A lone tyrosine stands among the charged and aliphatic side chains of a largely helical patch on the target, a bacteriocin immunity protein from Ligilactobacillus. The binder is a nanobody, numbered sequentially along its chain. All structures here are predicted, and every effect on binding is computed from them rather than measured.

Target: MINWFSGGKERSKNTIDLLIDLHKSFSDSDSYSEKEVCELIRKYIRELKNPSYPVPYILNNFNLEFSKLLRIYKINLTDYQSNLLKCIRKVSNIRYGFNI

Starting nanobody: QVQLQESGGGLVQAGGSLRLSCAASGRTFSIPVMGWYRQAPGKERELVATIRRSGGTNYADSVRGRFTIARDNAKNTVYLQMNSLNPEDTAVYYCNAATIDDNGDYINYYWGQGTQVTVSS

A model of the two together, with the target as the first chain:
């Protein structure tokens, strides 16, 4: 059976898994700044489980808030973290209506 | 609750290969993220590789191109193929699984007991 309406739900699940992966990369630290990052990631995981907006829009907001925390706390990303963020940014850069 | 059992560690000469396995058991067959971490003596534990349910992977730069992570969702098993090993890869390797509750409030992390990998020169 082909599920024509599961694409957004599947994208939301895959995006949640990306955020879980990113959360783990910060969660082994006791630093206050990295705990703040973990809380932000968890906030957006919750949003993605019951989305009020399309996934790319939610992730654009995540990207803005995340970048702000990196600047405020002067967090240097590992290459691992940077690669995960590239994946997340690809999802957030899907433009509404351009492909229809 | 998820239980993780690692296998496949051992002693290998530099340039050699090892394949680690980690079988997950319990009530969570749809595990969002599985992965491998390692800890060398006197060092902090570091992330090596992760694999998501979709098959998407991510690697630490120190292992990229040499290590390959794969998972078998039907067996709830994750594998780490380690090629071109060097002495800096010597560590205890830990399997990890991450789950999330239905509401998205709690991310739970599960760890294996670890398997020793020793690379001699």
């Amino acid at each position: 059976m082909i599920n024509w309406f599961s694409g957004g739900k599947e994208r939301s699940k895959n995006t949640i898994d990306l955020l879980i992966d990113l959360h783990k990369s910060f969660s082994d630290s006791d630093s206050y700044s990295e705990k703040e990052v973990c809380e932000l990631i968890r906030k957006y995981i919750r949003e993605l489980k019951n989305p009020s907006y399309p996934v790319p829009y939610i992730l654009n907001n995540f990207n803005l808030e995340f970048s702000k925390l990196l600047r405020i706390y002067k967090i240097n990303l590992t290459d691992y973290q940077s690669n995960l963020l590239k994946c997340i940014r690809k999802v957030s850069n899907i433009r509404y209506g351009f492909n229809i | 609750q998820v239980q993780l059992q690692e296998s496949g560690g051992g002693l290998v000469q530099a340039g050699g290969s090892l394949r680690l396995s980690c079988a997950a058991s319990g009530r969570t067959f749809s595990i969002p993220v599985m992965g491998w971490y390692r800890q060398a003596p006197g060092k902090e534990r570091e992330l090596v590789a992760t694999i998501r349910r979709s098959g998407g992977t991510n690697y630490a730069d120190s292992v990229r191109g040499r290590f390959t992570i794969a998972r078998d969702n039907a067996k709830n098993t994750v594998y780490l193929q380690m090629n071109s090993l060097n002495p800096e890869d010597t560590a205890v390797y830990y399997c990890n699984a991450a789950t999330i509750d239905d509401n998205g409030d709690y991310i739970n992390y599960y760890w294996g007991q670890g398997t020793q990998v020793t690379v001699s020169s």

At the outset, the nanobody's CDR2 meets the target's Asp17, Asp21 and that tyrosine, Tyr80, while CDR3 lies across Ile20, His23 and Lys24. Every replacement is made in the incumbent, the best nanobody so far.

The first mutant has aspartate in place of Ser54, valine in place of Ala98 and threonine in place of Ile107. Ser54 and Ala98 graze the target's Asn14 and Ile20, respectively, while Ile107 rests on Ile20 and His23. The computed call is strongly unfavorable. No reliable pose emerges; lost hydrophobic packing may contribute, but the replacements cannot be separated.

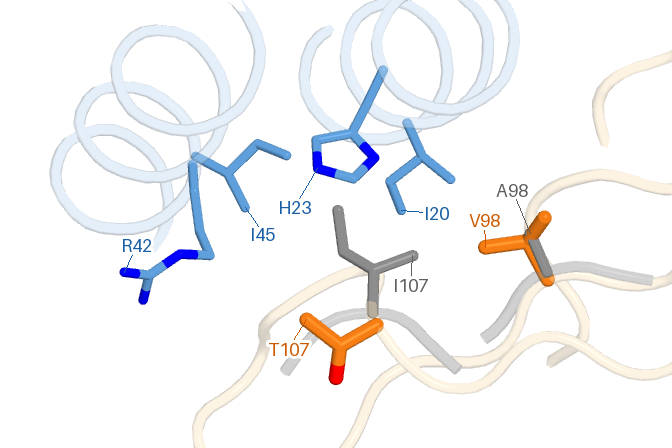
Thr107 and Val98, laid onto the incumbent's pose near Ile20 and His23, with old side chains gray, new ones orange and target residues blue. Only one of the repeated predictions is pictured each time, with dashes for its possible hydrogen bonds; the discussion ignores those that don't recur across predictions.

Isoleucine in place of Pro32 changes a CDR1 residue that lies against the target's Ile20. The prediction is that it renders the binder far less potent. The docking becomes uncertain, perhaps because this loop accommodates a β-branched residue poorly.

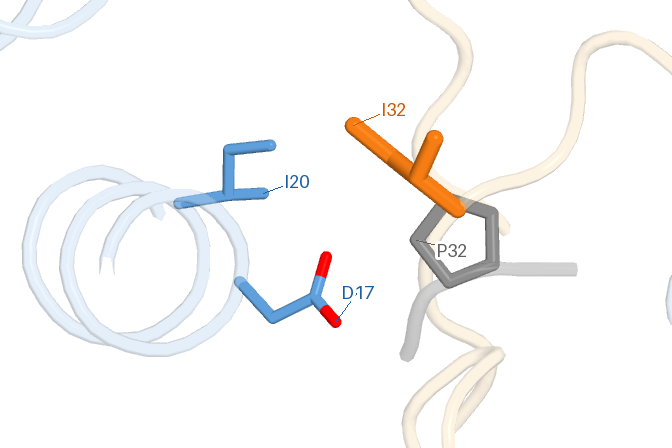
Isoleucine in place of Pro32, beside the target's Asp17 and Ile20.

Serine in place of Arg53 alters a CDR2 residue salt-bridged to the target's Asp17. In this mutant, predicted recognition is poorer. Serine hydrogen-bonds to Lys13 and Asp17, but these neutral bonds apparently do not repay the lost charge pair.

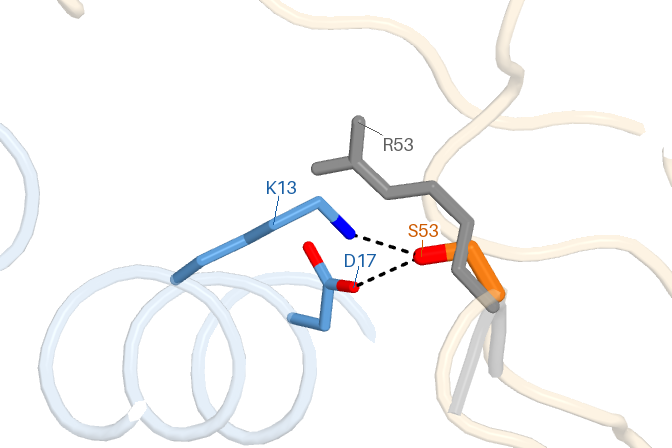
Serine in place of Arg53, with the target's Lys13 and Asp17.

Next come lysine in place of Pro32, tyrosine in place of Thr50 and tryptophan in place of Asn58. On the target, Pro32 touches Ile20, Thr50 hydrogen-bonds to Asp21 and Tyr80, and Asn58 bonds to the Tyr80 backbone. Carrying these, the nanobody is predicted to bind far worse. It finds no convincing pose, possibly because the new rings crowd Tyr80.

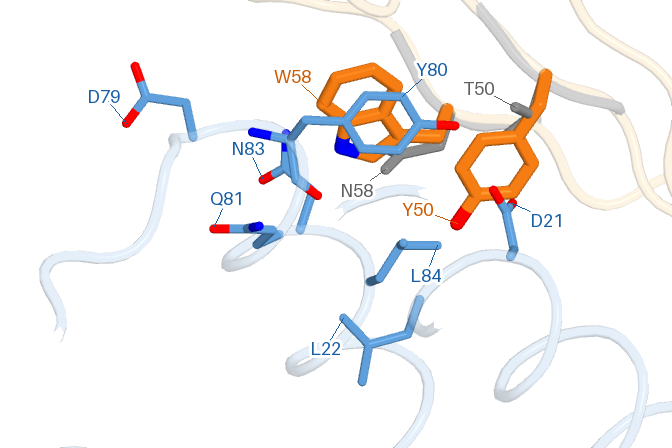
Tyr50 and Trp58, laid onto the incumbent's pose near the target's Asp21 and Tyr80.

Another mutant combines phenylalanine in place of Thr50, phenylalanine in place of Arg52 and histidine in place of Ser54. Thr50 and Arg52 both engage the target's Asp21, and Ser54 brushes Asn14. Should these be made, recognition is expected to deteriorate sharply. The complex is unresolved; plausibly, phenylalanines leave the carboxylate without hydrogen-bond donors.

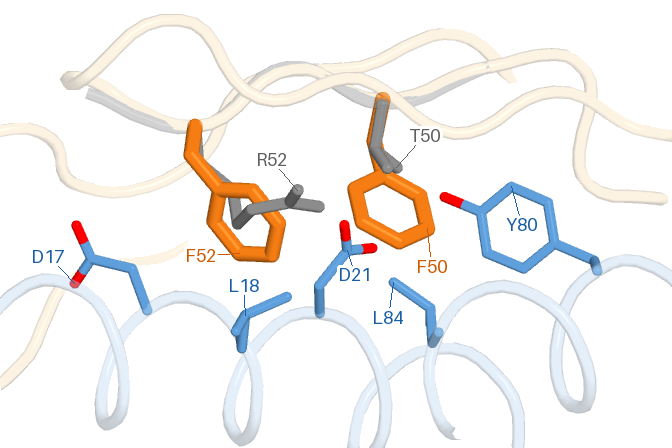
Phe50 and Phe52, laid onto the incumbent's pose around the target's Asp21.

Lysine in place of Tyr109 swaps a ring that lies on the target's His23 and Lys24, hydrogen-bonding to the former and to the latter's backbone. The computed verdict is heavily unfavorable. No dependable pose remains, presumably because lysine lacks the flat packing surface and brings positive charge toward Lys24.

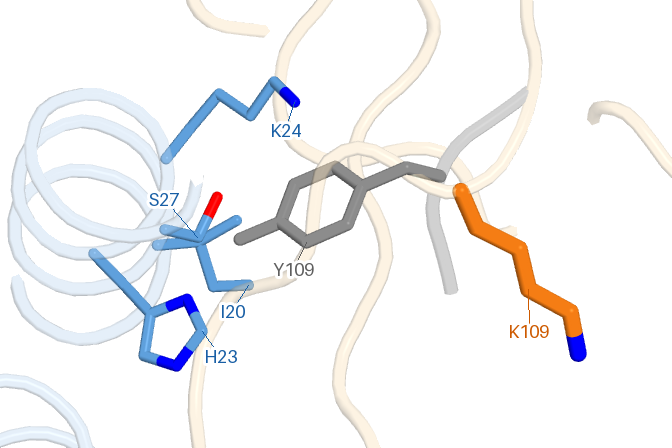
Lysine in place of Tyr109, laid onto the incumbent's pose by the target's His23 and Lys24.

Asparagine in place of Ser54 lengthens a side chain that only just reaches the target's Asn14. By prediction, it renders the binder more potent, and this mutant becomes the incumbent. Asn54 now packs against Asn14, suggesting that the longer neutral amide closes a small gap.

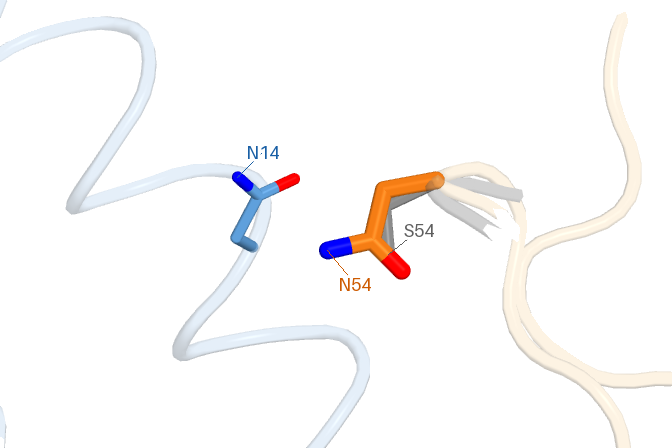
Asparagine in place of Ser54, beside the target's Asn14.

Serine in place of Arg53 returns in this new background, where the arginine pairs with the target's Asp17 but also lies against the like-charged Lys13. Modelled recognition is again poorer. Serine bonds to both residues, so the salt bridge seems worth more than relief from the repulsion.

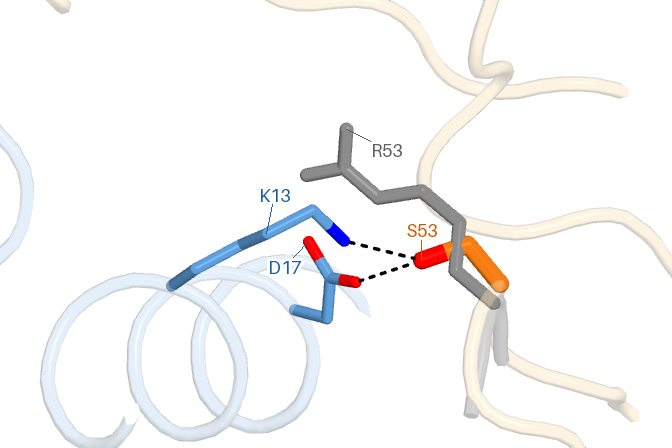
Serine in place of Arg53, near the target's Lys13 and Asp17.

Asparagine in place of Thr99 changes a CDR3 residue with no persistent target contact. Carrying it, the nanobody is predicted to bind much worse, with no trustworthy pose. Contacts do not explain this; the threonine may support the loop's shape.

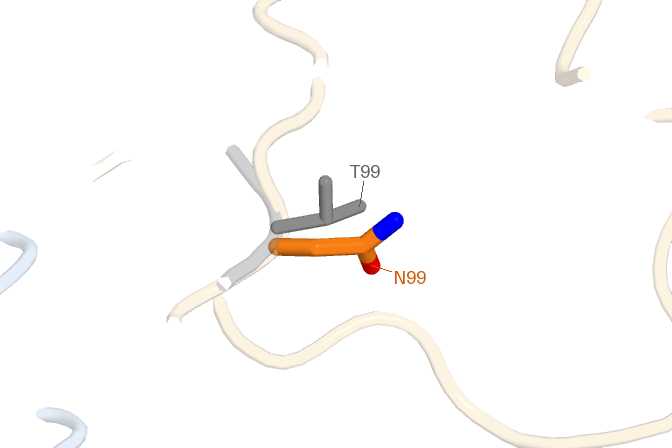
Asparagine in place of Thr99, laid onto the incumbent's pose, with no target residue close enough to draw.

Leucine in place of Pro32, valine in place of Ile100 and serine in place of Gly104 arrive together. Pro32 meets the target's Ile20, Ile100 rests on Ile20 and Ile45, and Gly104 skims the helix from Arg42 to Lys49. With these, recognition is expected to improve, and all are carried forward. Val100 keeps its hydrophobic partners and reaches Lys49, the Ser104 backbone hydrogen-bonds to Lys49, and Leu32 makes no lasting contact. CDR3 may sit better, though no replacement can take sole credit.

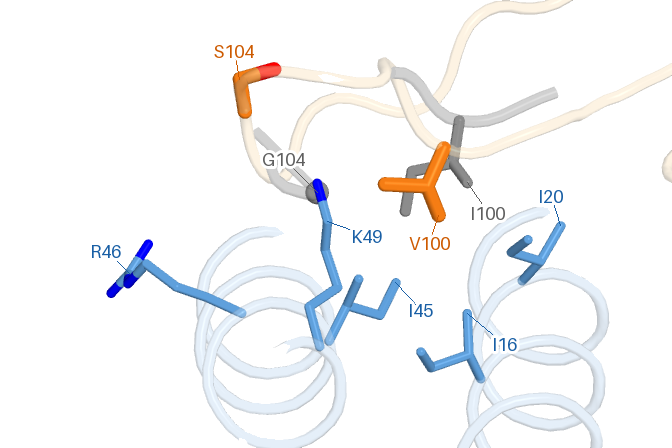
Val100 and Ser104, with the target's Ile20, Ile45 and Lys49.

Arginine in place of Asp101 reverses the charge of a residue whose backbone bonds to the target's Lys49. The computed call is neutral, and the incumbent stays. The bond survives, which probably explains the tolerance, since it needs no particular side chain.

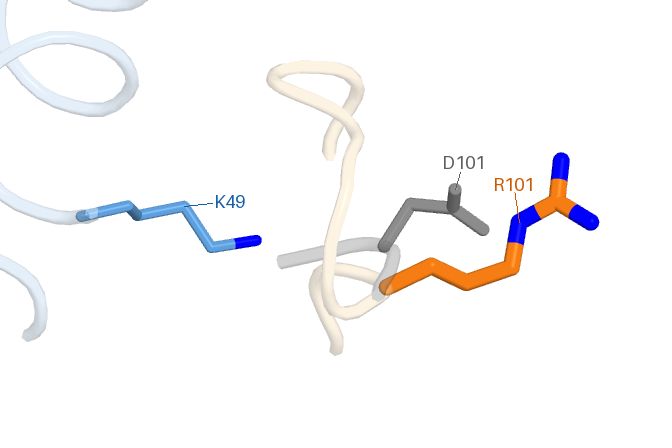
Arginine in place of Asp101, beside the target's Lys49.

The next mutant has leucine in place of Asn58, lysine in place of Tyr59 and glutamine in place of Tyr106. Asn58 bonds to the target's Tyr80 backbone, while the tyrosines only brush Tyr80 and Arg42, respectively. The set is predicted to leave the binder far less potent. Leu58 packs against Tyr80, Asn83 and Leu84 without the hydrogen bond, and the nanobody's Leu47 loses the target's Lys24 and Ser25. The missing bond is a suspect, although the other replacements, still peripheral, could matter too.

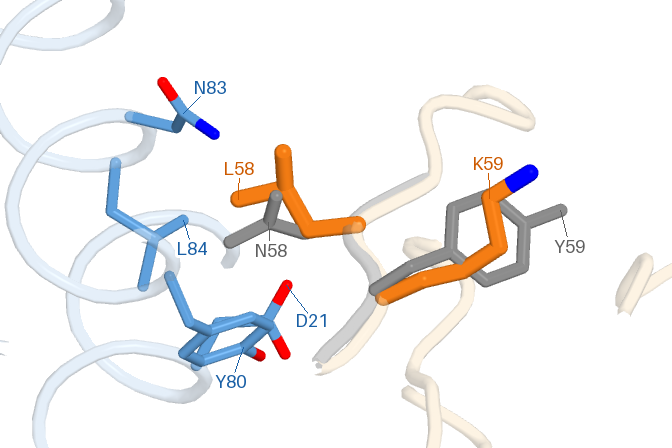
Leu58 and Lys59, with the target's Tyr80, Asn83 and Leu84.

Tryptophan in place of Arg52 exchanges a side chain that lies along the target's Asp17 and Leu18 and forms a salt bridge with Asp21. In this mutant, predicted recognition is better, making it the incumbent. The indole covers those residues, extends to Leu84 and hydrogen-bonds to Asp21. It likely suits this mixed surface by covering the leucines while still satisfying the carboxylate.

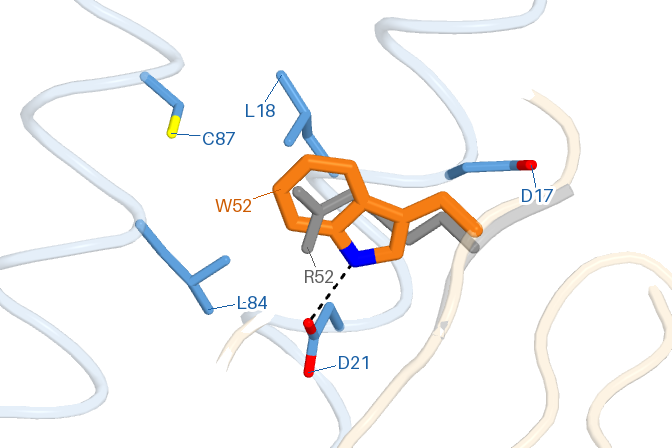
Tryptophan in place of Arg52, among the target's Asp17, Leu18, Asp21 and Leu84.

Glutamate in place of Gly35 adds a side chain where the nanobody scarcely meets the target's Lys24. Carrying it, the binder is expected to bind far worse. No credible pose appears; despite the nearby lysine, there may be no room, and the target's Asp21 could repel it.

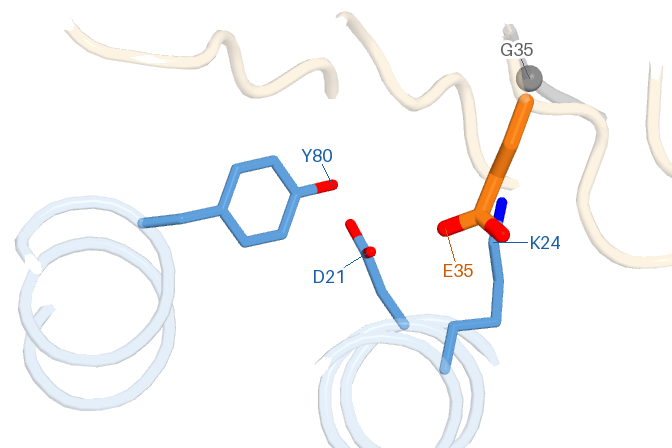
Glutamate in place of Gly35, laid onto the incumbent's pose near the target's Asp21 and Lys24.

Phenylalanine in place of Leu32 enlarges a residue that by now leans on the target's Ile20. Should it be made, modelled recognition continues about unaltered, so leucine stays. The ring finds no stable contact, suggesting that touching Ile20 from here matters little.

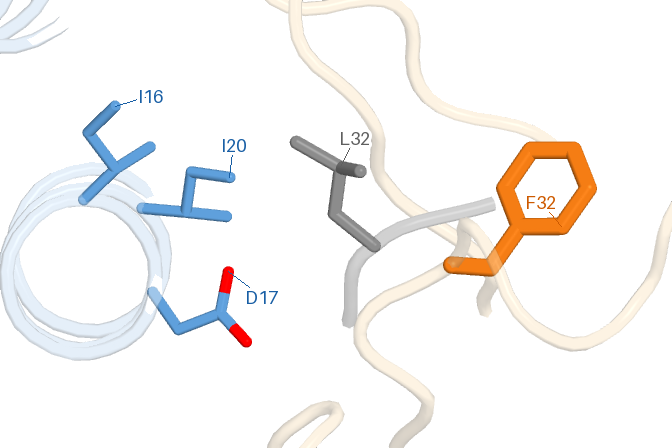
Phenylalanine in place of Leu32, near the target's Ile16, Asp17 and Ile20.

Phenylalanine in place of Thr50 comes with alanine in place of Val100 and phenylalanine in place of Tyr109. On the target, Thr50 now bonds to Asp21, Lys24 and Tyr80, Val100 touches Ile20 and Lys49, and Tyr109 holds His23 and Lys24. The computed call is strongly unfavorable. The pose is undetermined, and lost hydroxyls, added bulk or reduced packing could each be responsible.

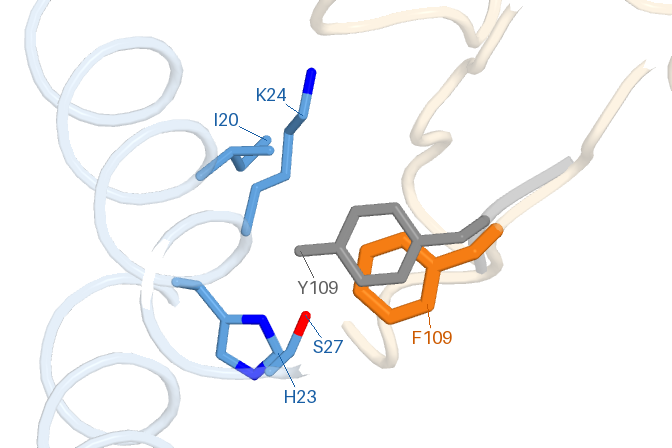
Phenylalanine in place of Tyr109, laid onto the incumbent's pose by the target's His23 and Lys24.

Tyrosine in place of Asn58 changes the amide that bonds to the target's Tyr80 backbone and packs against Tyr80 and Leu84. It is predicted to render the binder less potent. The ring touches Tyr80 and Asn83 but gives up Leu84 and the backbone bond. Leucine lost that bond too, which points to the amide's value.

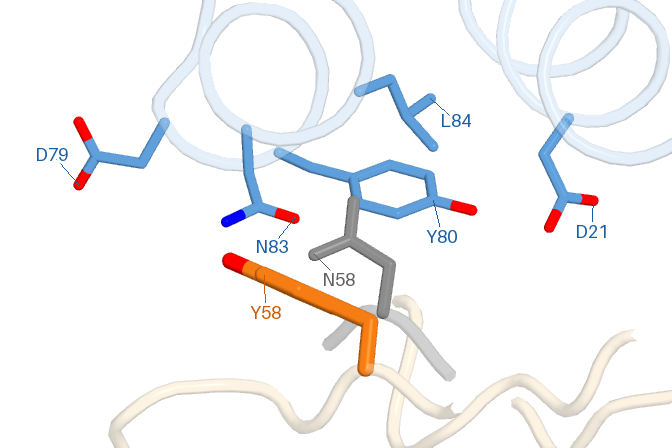
Tyrosine in place of Asn58, with the target's Tyr80, Asn83 and Leu84.

Glutamate in place of Val100, serine in place of Ile107 and arginine in place of Tyr109 recast CDR3, where the old residues cover the target's Ile20, His23, Lys24, Ile45 and Lys49. Predicted recognition is far poorer. No firm pose is found, plausibly because polar and charged groups displace much of the loop's hydrophobic face.

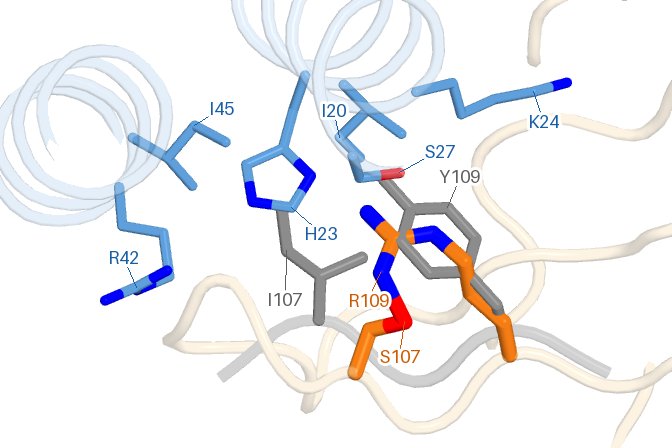
Ser107 and Arg109, laid onto the incumbent's pose near the target's Ile20, His23 and Lys24.

Valine in place of Trp52 joins leucine in place of Asn54 and aspartate in place of Tyr109. The old residues engage the target around Asp21, Asn14 and His23, respectively. Carrying these, the nanobody is predicted to bind much worse. Its placement is uncertain; losing both aromatic rings seems a likely cause, though individual effects are unknown.

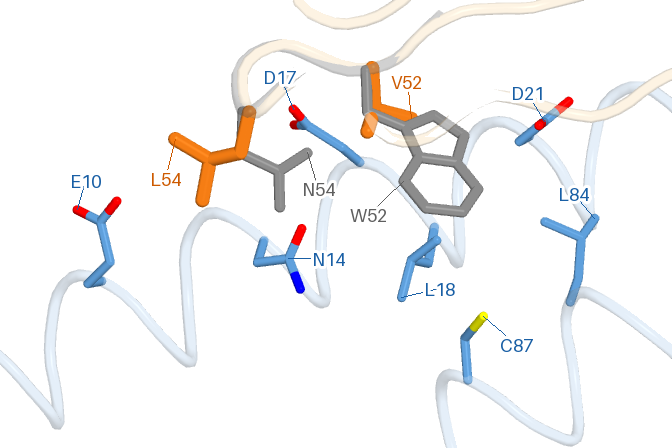
Val52 and Leu54, laid onto the incumbent's pose near the target's Asn14, Leu18 and Asp21.

The best design overall carries Leu32, Trp52, Asn54, Val100 and Ser104. It has a confidently modelled interface and is predicted to bind far better than the starting nanobody.

Final nanobody: QVQLQESGGGLVQAGGSLRLSCAASGRTFSILVMGWYRQAPGKERELVATIWRNGGTNYADSVRGRFTIARDNAKNTVYLQMNSLNPEDTAVYYCNAATVDDNSDYINYYWGQGTQVTVSS

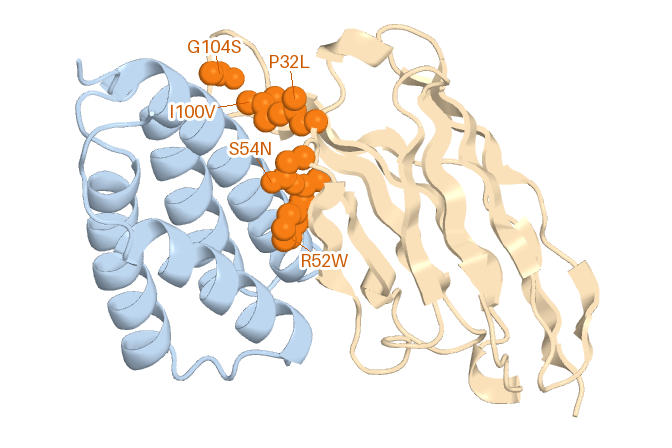
The whole final complex, with the target pale blue, the nanobody pale orange and side chains that differ from the start as orange spheres.

For this target, the predictions favor a CDR2 that combines hydrogen bonding with close packing: tryptophan at 52 for the target's Leu18, Asp21 and Leu84, arginine at 53 for Asp17, and asparagines at 54 and 58 for Asn14 and the Tyr80 backbone. In CDR3, they favor tyrosine at 109 against the target's His23 and Lys24. The binder's small, polar Thr50 and aliphatic residues at 100 and 107 also look worth keeping, though they change only in combinations. There is latitude at 101, and between leucine and phenylalanine at 32. The predictions disfavor isoleucine at 32, glutamate at 35, asparagine at 99, lysine at 109, and giving up the salt bridge at 53 or the hydrogen bond at 58.